Designing a minibinder against a DUF3617 family protein

The target, a DUF3617 family protein from Alphaproteobacteria (possibly a single domain of it): MIAKNFALGAARLAVLALAVAGAPCPAAADGLQPGYWKITSTPEVNGAPAPPQEKMRCMSPAETADLGQTFSPQANTINATCERVEHALTPDSLTWRLACTGQVTMEVAGAFKFETPQRYVAEVRTQMTIVGQTVSSRVTIEGERVGECP

The starting binder, 85 residues long: NSTLFEIITFIALIMQLKILNQMFKDPFSIEIEDKEKGTKIKIEVDGDNVKIFFKKDGKSKEYDFDINDYDKLIEVLEEISELKK

The two are predicted to dock like this:
Amino acid sequence: MIAKNFALGAARLAVLALAVAGAPCPAAADGLQPGYWKITSTPEVNGAPAPPQEKMRCMSPAETADLGQTFSPQANTINATCERVEHALTPDSLTWRLACTGQVTMEVAGAFKFETPQRYVAEVRTQMTIVGQTVSSRVTIEGERVGECP
Amino acid sequence: NSTLFEIITFIALIMQLKILNQMFKDPFSIEIEDKEKGTKIKIEVDGDNVKIFFKKDGKSKEYDFDINDYDKLIEVLEEISELKK
Repeated sequence: MIAKNFALGAARLAVLALAVAGAPCPAAADGLQPGYWKITSTPEVNGAPAPPQEKMRCMSPAETADLGQTFSPQANTINATCERVEHALTPDSLTWRLACTGQVTMEVAGAFKFETPQRYVAEVRTQMTIVGQTVSSRVTIEGERVGECP
Repeated sequence: NSTLFEIITFIALIMQLKILNQMFKDPFSIEIEDKEKGTKIKIEVDGDNVKIFFKKDGKSKEYDFDINDYDKLIEVLEEISELKK
């Protein structure tokens, strides 16, 4: 088995790892890989779809190391009184919910599925009630790693 | 009723774009086209800045305002709703 001879090479790596020890925490297990990502967002307002929009994003190792922060909004991001009423991160998913009050009643919920280190899907839903009328919007998001950042 | 519903719908859209802008640390936009009425609307959120590009029958208008200026937000959305008919 070639692995036995590789173990002797690993002894040198073990010495280097002790010198670099504490080191490398490559991506969170089964997380997202850093790199150049294509993000396709497809909005839908009250059931009426709009054309998808594409954008490119260079994701850093720091951003992929903390998916719960990277894909979560901060409370009060829109100068409204918002509270995060749900935030749940697992190895392959993230869900969160904001409840906002003030001149409008609004709830925003996100759901992410980290399908592979090179692909995620997500849905962000907004529901708003003003003067007894309720409207909703939804954005479906697809992220796919296409390579190294330029 | 339909004007109010439309304004509320645009508010929800703008707020959703703001959430996406914050999460992805990048401007987010949406483009909405109504081919029957010949209207095209693009809304872009970048930080606290909202830009709206309205086009109908070859004529265009642009709006640029702060998302936290609620009086201006409503004024702009009322004008757009009127222009759409």

The site lies mostly on the target's strands. It mixes hydrophobic residues such as Ile39, Phe71, Met106, Met128 and Val139 with polar Thr126 and Ser137 and charged Lys55 and Arg57. The binder meets it mainly through its first helix and the loop and strand that follow. All structures and effects on binding are a prediction model's estimates, presumably reasonable but not measured. Each step makes replacements in the parent sequence, the best design so far.

What happens with A12R, L13F, F24I and F28V together? In the binder's first helix, Ala12 lies near target Thr126 and Met128, Leu13 touches target Val45, and Phe24 rests against target Ile39, Arg57, Phe71 and Ile141. Strand residue Phe28 meets target Lys55. The predicted loss is large, and the parent sequence stays. The binder cannot be placed reliably, so no new contacts explain the result, though a bulky charge at position 12 may be hard to bury.

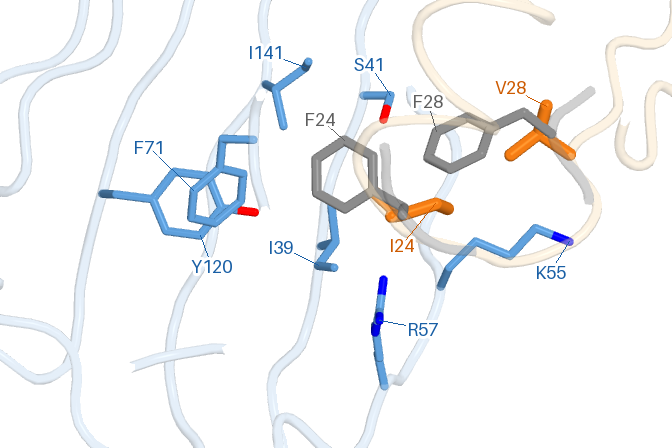
F24I and F28V near target Ile39, Lys55 and Phe71, with old side chains gray, new ones orange and target residues blue. Each close-up shows one of several predicted models, with close polar atoms joined by dashes; a bond that most other predictions lack is treated as absent in the text.

How does M15Y fare, given that this first-helix methionine lies against target Ile78 and Met106? Predicted binding is stronger, and the replacement is kept. Tyr15 holds both contacts and adds target Val104, probably because its broad ring covers more of this hydrophobic patch.

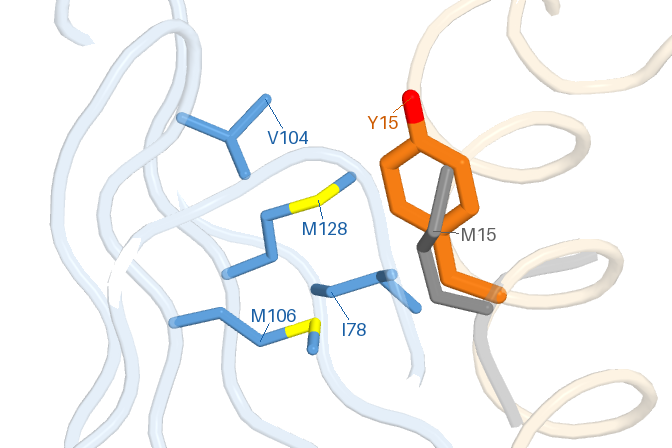
M15Y beside target Ile78, Val104 and Met106.

What follows from L4Y, K18R and I30P? On the helix, Leu4 grazes target Gln133 and Lys18 leans on target Thr77 and Ile78, while strand residue Ile30 meets target Pro43 and Ala50. The calculation disfavors the set, which is dropped. Tyr4 only skims the target, Arg18 retains target Ile78, and Pro30 loses both former partners. Proline, lacking a backbone NH, may also disturb the strand.

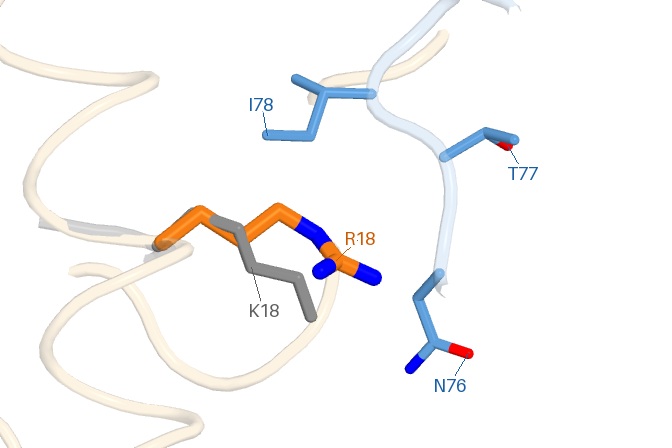
K18R beside target Thr77 and Ile78.

What do I30V and Y70F do, when Ile30 touches target Pro43 and Ala50, and Tyr70, in the second helix, touches target Gln103? They bring a predicted gain and enter the parent sequence. Val30 keeps target Pro43, Phe70 adds target Val104, and binder Ile32 reaches target Val45. Valine suits a strand, and losing the hydroxyl may suit a nonpolar neighbor, but neither replacement is tested alone.

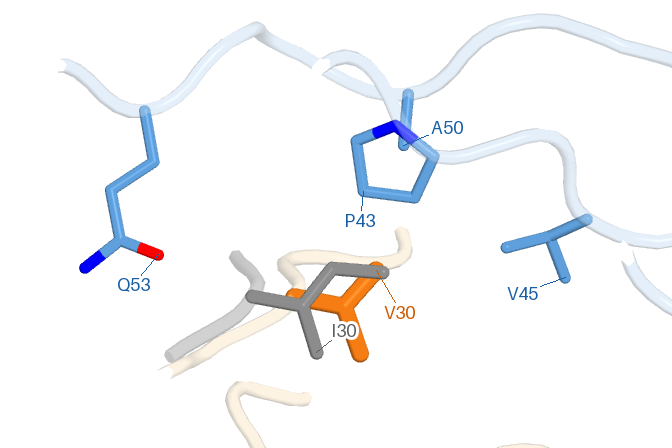
I30V near target Pro43, Val45 and Ala50.

How does the middle of the first helix respond to Q16N and L20I? Gln16 hydrogen-bonds to target Thr126, Ser137 and the Val124 backbone, and Leu20 sits against target Val124 and Val139. Predicted binding is weaker, so neither is retained. Ile20 keeps its partners and adds target Ile141. Asn16 bonds only to the backbone of target Val124 and Ser137, suggesting that the shorter amide is poorly placed for the target's hydroxyls.

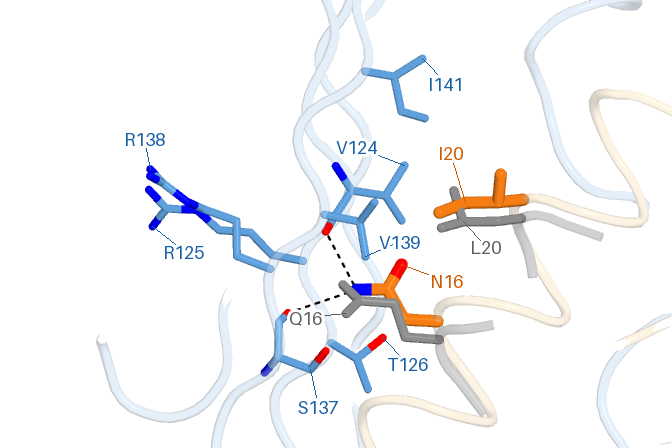
Q16N and L20I among target Val124, Thr126, Ser137 and Val139.

What comes of I19N, Q22Y and V30Y? Helix residue Ile19 contacts target Pro73, Thr77 and Val108, Gln22 bonds to the backbone of target Gln74, and Val30 touches target Pro43. The combination is computed to be very unfavorable and is discarded. Asn19 makes only faint contact, Tyr22 loses the hydrogen bond, and Tyr30 adds target Ala50. A polar amide in the largely nonpolar surroundings of position 19 is one plausible cause.

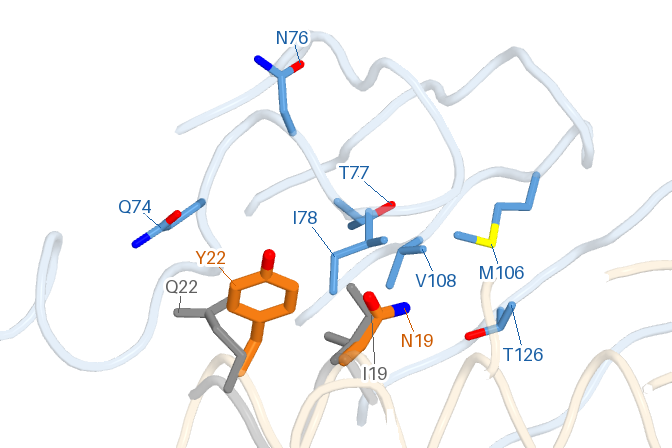
I19N and Q22Y near target Gln74, Thr77 and Val108.

What does M23I do? Late in the helix, Met23 nestles among target Phe71, Pro73, Trp96 and Phe112, and its backbone bonds to target Arg57. Predicted binding is about the same, and methionine stays. Ile23 trades target Phe112 for Ser72 and loses the backbone bond, but apparently fills this aromatic pocket comparably well.

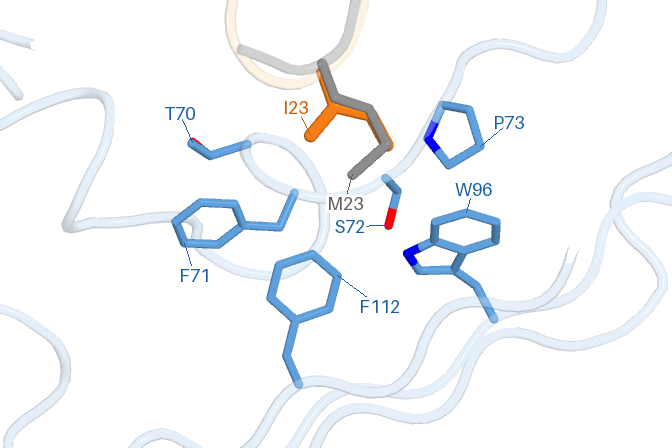
M23I among target Phe71, Pro73, Trp96 and Phe112.

Where do Q16L, L20K and M23L lead? Gln16 bonds to target Val124, Thr126 and Ser137, Leu20 covers target Val124 and Val139, and Met23 occupies the aromatic pocket. Predicted binding is much weaker, and the parent sequence stands. Leu23 stays in the pocket and Lys20 bonds to target Ser41 and Gln53, while Leu16 merely touches target Val139. Stranding the target's polar groups and bringing a charge among its valines could both be costly.

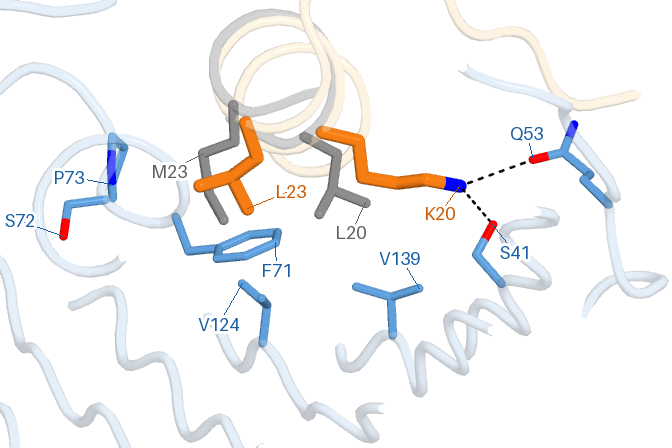
M23L and L20K with target Ser41, Gln53, Phe71 and Val139.

What is the effect of I11A, F24L and P27K? Helix residues Ile11 and Phe24 touch target Met128 and target Ile39, Phe71 and Ile141, respectively, and the backbone of loop residue Pro27 bonds to target Lys55. A large predicted loss rules the set out. The binder shifts, Leu24 keeps only target Phe71, and Ala11 and Lys27 hardly reach the old partners. Smaller hydrophobic side chains and a looser loop may share the blame.

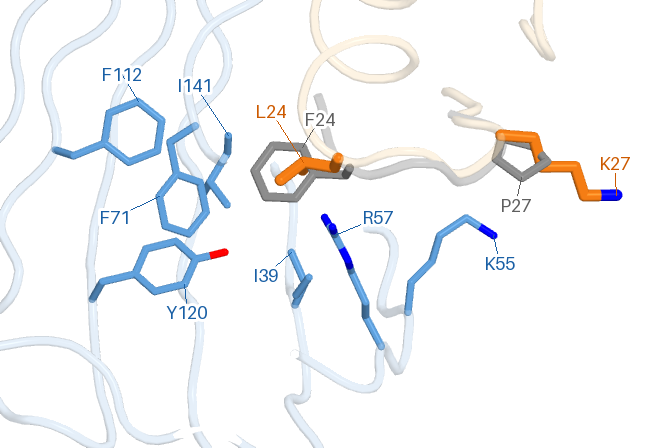
F24L and P27K near target Ile39, Lys55, Phe71 and Ile141.

How do I8A, M23I and S29E fare together? Helix residue Ile8 meets target Ile130 and Val135, Met23 sits in the aromatic pocket, and strand residue Ser29 bonds to target Gln53. The calculation favors them, and all are carried forward. Ala8 keeps target Val135, Ile23 stays in the pocket, and Glu29 lies along target Gln53, bonding through its own backbone. Binder Thr9 gains a bond to target Asn46. Since M23I alone is neutral, the gain presumably involves the other replacements.

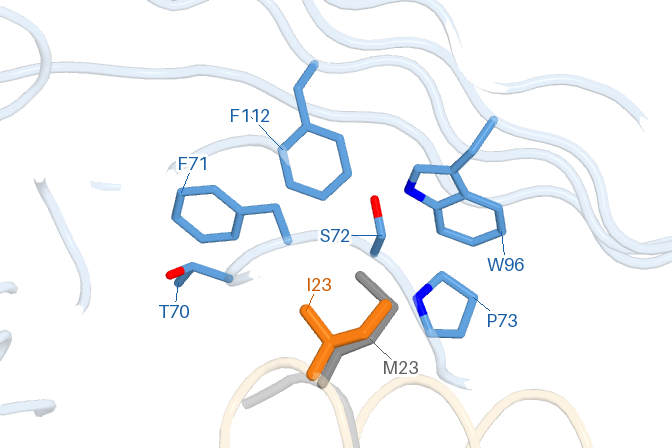
M23I beside target Phe71, Ser72, Pro73 and Trp96.

What happens with D26I, where the loop's aspartate forms a salt bridge with target Lys55? Predicted binding hardly moves, and Asp26 remains. Ile26 lies against target Ile39, Lys55 and Arg57, so new nonpolar contact seems to offset the lost charge pair.

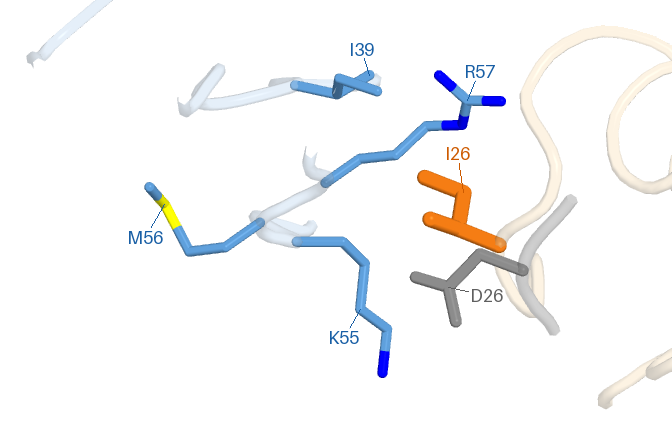
D26I with target Ile39, Lys55 and Arg57.

What about L4N, near the start of the helix, where leucine now touches target Val131? The calculation is indifferent, leaving the parent sequence as it is. Asn4 touches target Gln133 instead, probably an even trade at the edge of the interface.

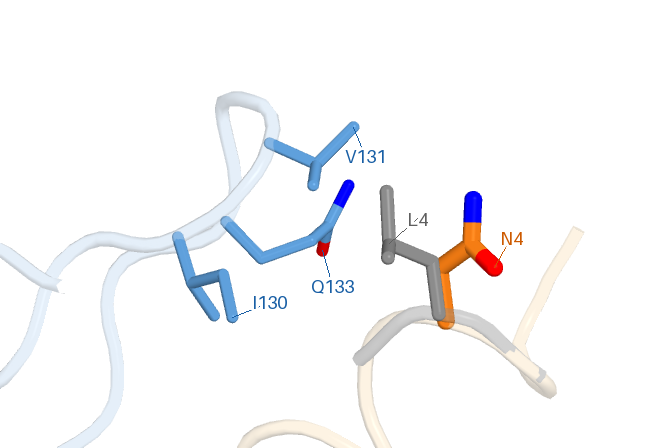
L4N near target Ile130, Val131 and Gln133.

What does F70N do to the second helix's contact with target Gln103 and Val104? It is computed to be roughly neutral and is not adopted. Asn70 keeps target Gln103 and bonds to target Asn79, which may compensate for losing the ring.

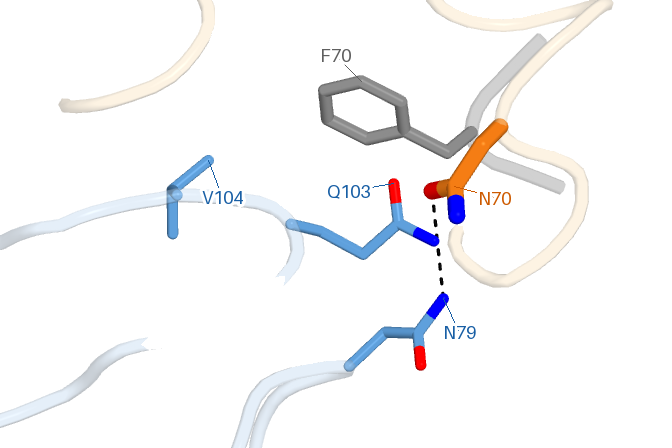
F70N beside target Asn79, Gln103 and Val104.

What results from A12L, Q16T, Q22E and D26I? Ala12 touches target Met128, Gln16 bonds to target Val124, Thr126 and Ser137, Gln22 bonds to target Gln74 and Thr77, and Asp26 pairs with target Lys55. The result is a predicted gain, and all four join the parent sequence. Leu12 spreads across target Met106, Thr126 to Met128, and Val135 to Ser137. Thr16 keeps bonds to target Thr126 and Ser137, Glu22 nearly loses contact, and Ile26 meets target Ile39, Lys55 and Arg57. Leucine filling spare room beside a compact polar residue is a plausible reason, but only D26I, neutral by itself, has been isolated.

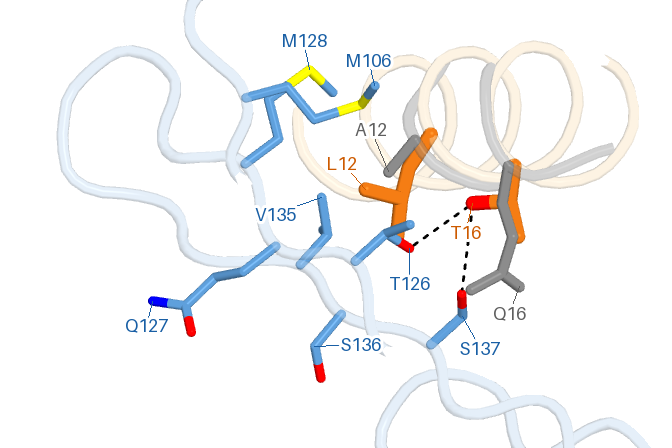
Q16T and A12L among target Met106, Thr126, Met128 and Ser137.

How does the design respond to F5N and K42A? Helix residue Phe5 rests on target Asn46, Gln133 and Val135, while Lys42, in the second strand, has no lasting target contact. Predicted binding weakens, and the pair is set aside. Asn5 bonds to target Gln133 but gives up the ring's contacts, the likelier source of the loss.

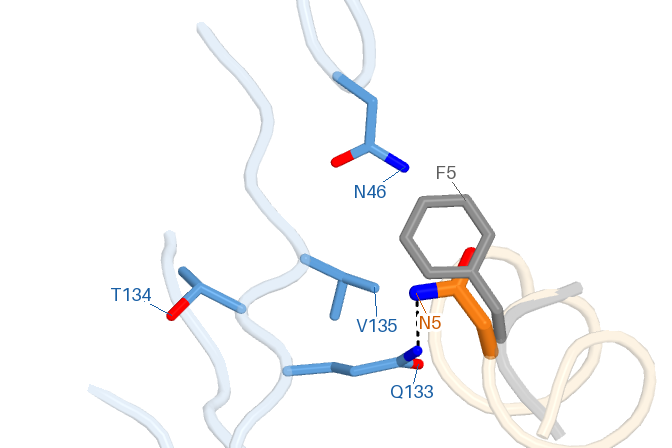
F5N near target Asn46, Gln133 and Val135.

What does L4N do in the current parent sequence, where Leu4 contacts target Ile130 and Val131? Predicted binding is essentially unchanged, and leucine stays. Asn4 makes no persistent contact, suggesting that this position contributes little.

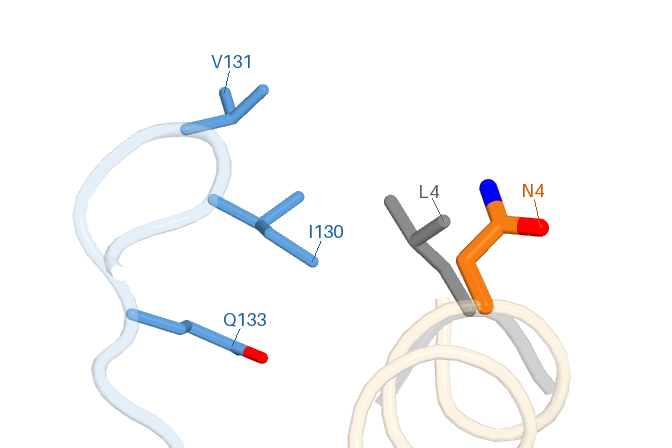
L4N with target Ile130, Val131 and Gln133.

What follows from F10I, at a first-helix position with no regular target partner? The computed effect is negligible, and Phe10 is retained. Ile10 does not engage the target either, which probably explains the result.

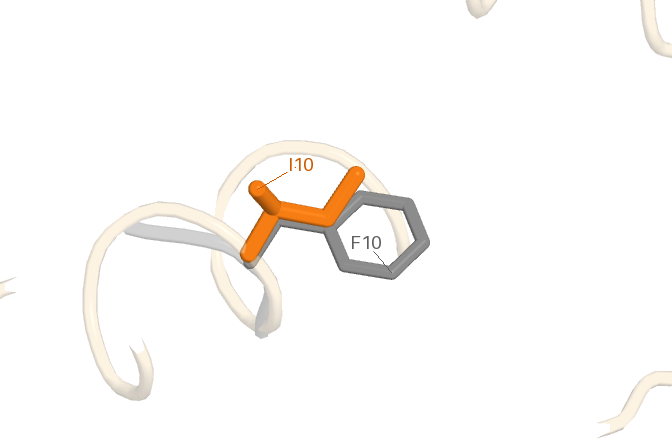
F10I, with no target residue near enough to draw.

The best design, with far stronger predicted binding than the start, carries I8A, A12L, M15Y, Q16T, Q22E, M23I, D26I, S29E, I30V and Y70F: NSTLFEIATFILLIYTLKILNEIFKIPFEVEIEDKEKGTKIKIEVDGDNVKIFFKKDGKSKEYDFDINDFDKLIEVLEEISELKK

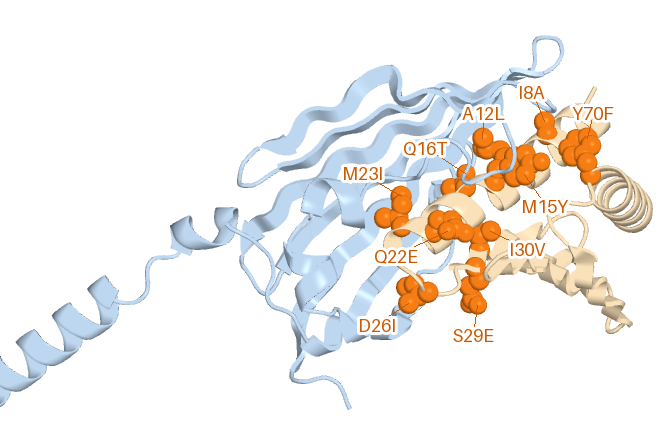
The final complex, with the target pale blue, the binder pale orange and side chains that differ from the start as orange spheres.

For this target, the predictions favor a helix with a long hydrophobic face and a polar center. Aromatic rings suit binder positions 5, 15 and 24, facing target Val135, Met106 and Phe71, respectively, although only Tyr15 is supported by a replacement made alone. Aliphatic side chains suit positions 11, 12, 19 and 20, and either methionine or isoleucine serves at 23. Position 16 is best able to hydrogen-bond to target Thr126 and Ser137, as threonine and glutamine do. Beyond the helix, binder Ile26, Phe28, Glu29 and Val30 extend the interface, while positions 4, 10, 26 and 70 tolerate the alternatives tried.

The calculation disfavors designs with a positive charge at binder position 12 or 20, asparagine at 5, 16 or 19, leucine at 16, a smaller side chain at 24, or proline at 30. Each of these appears alongside other replacements, so the case for avoiding any one of them is an inference.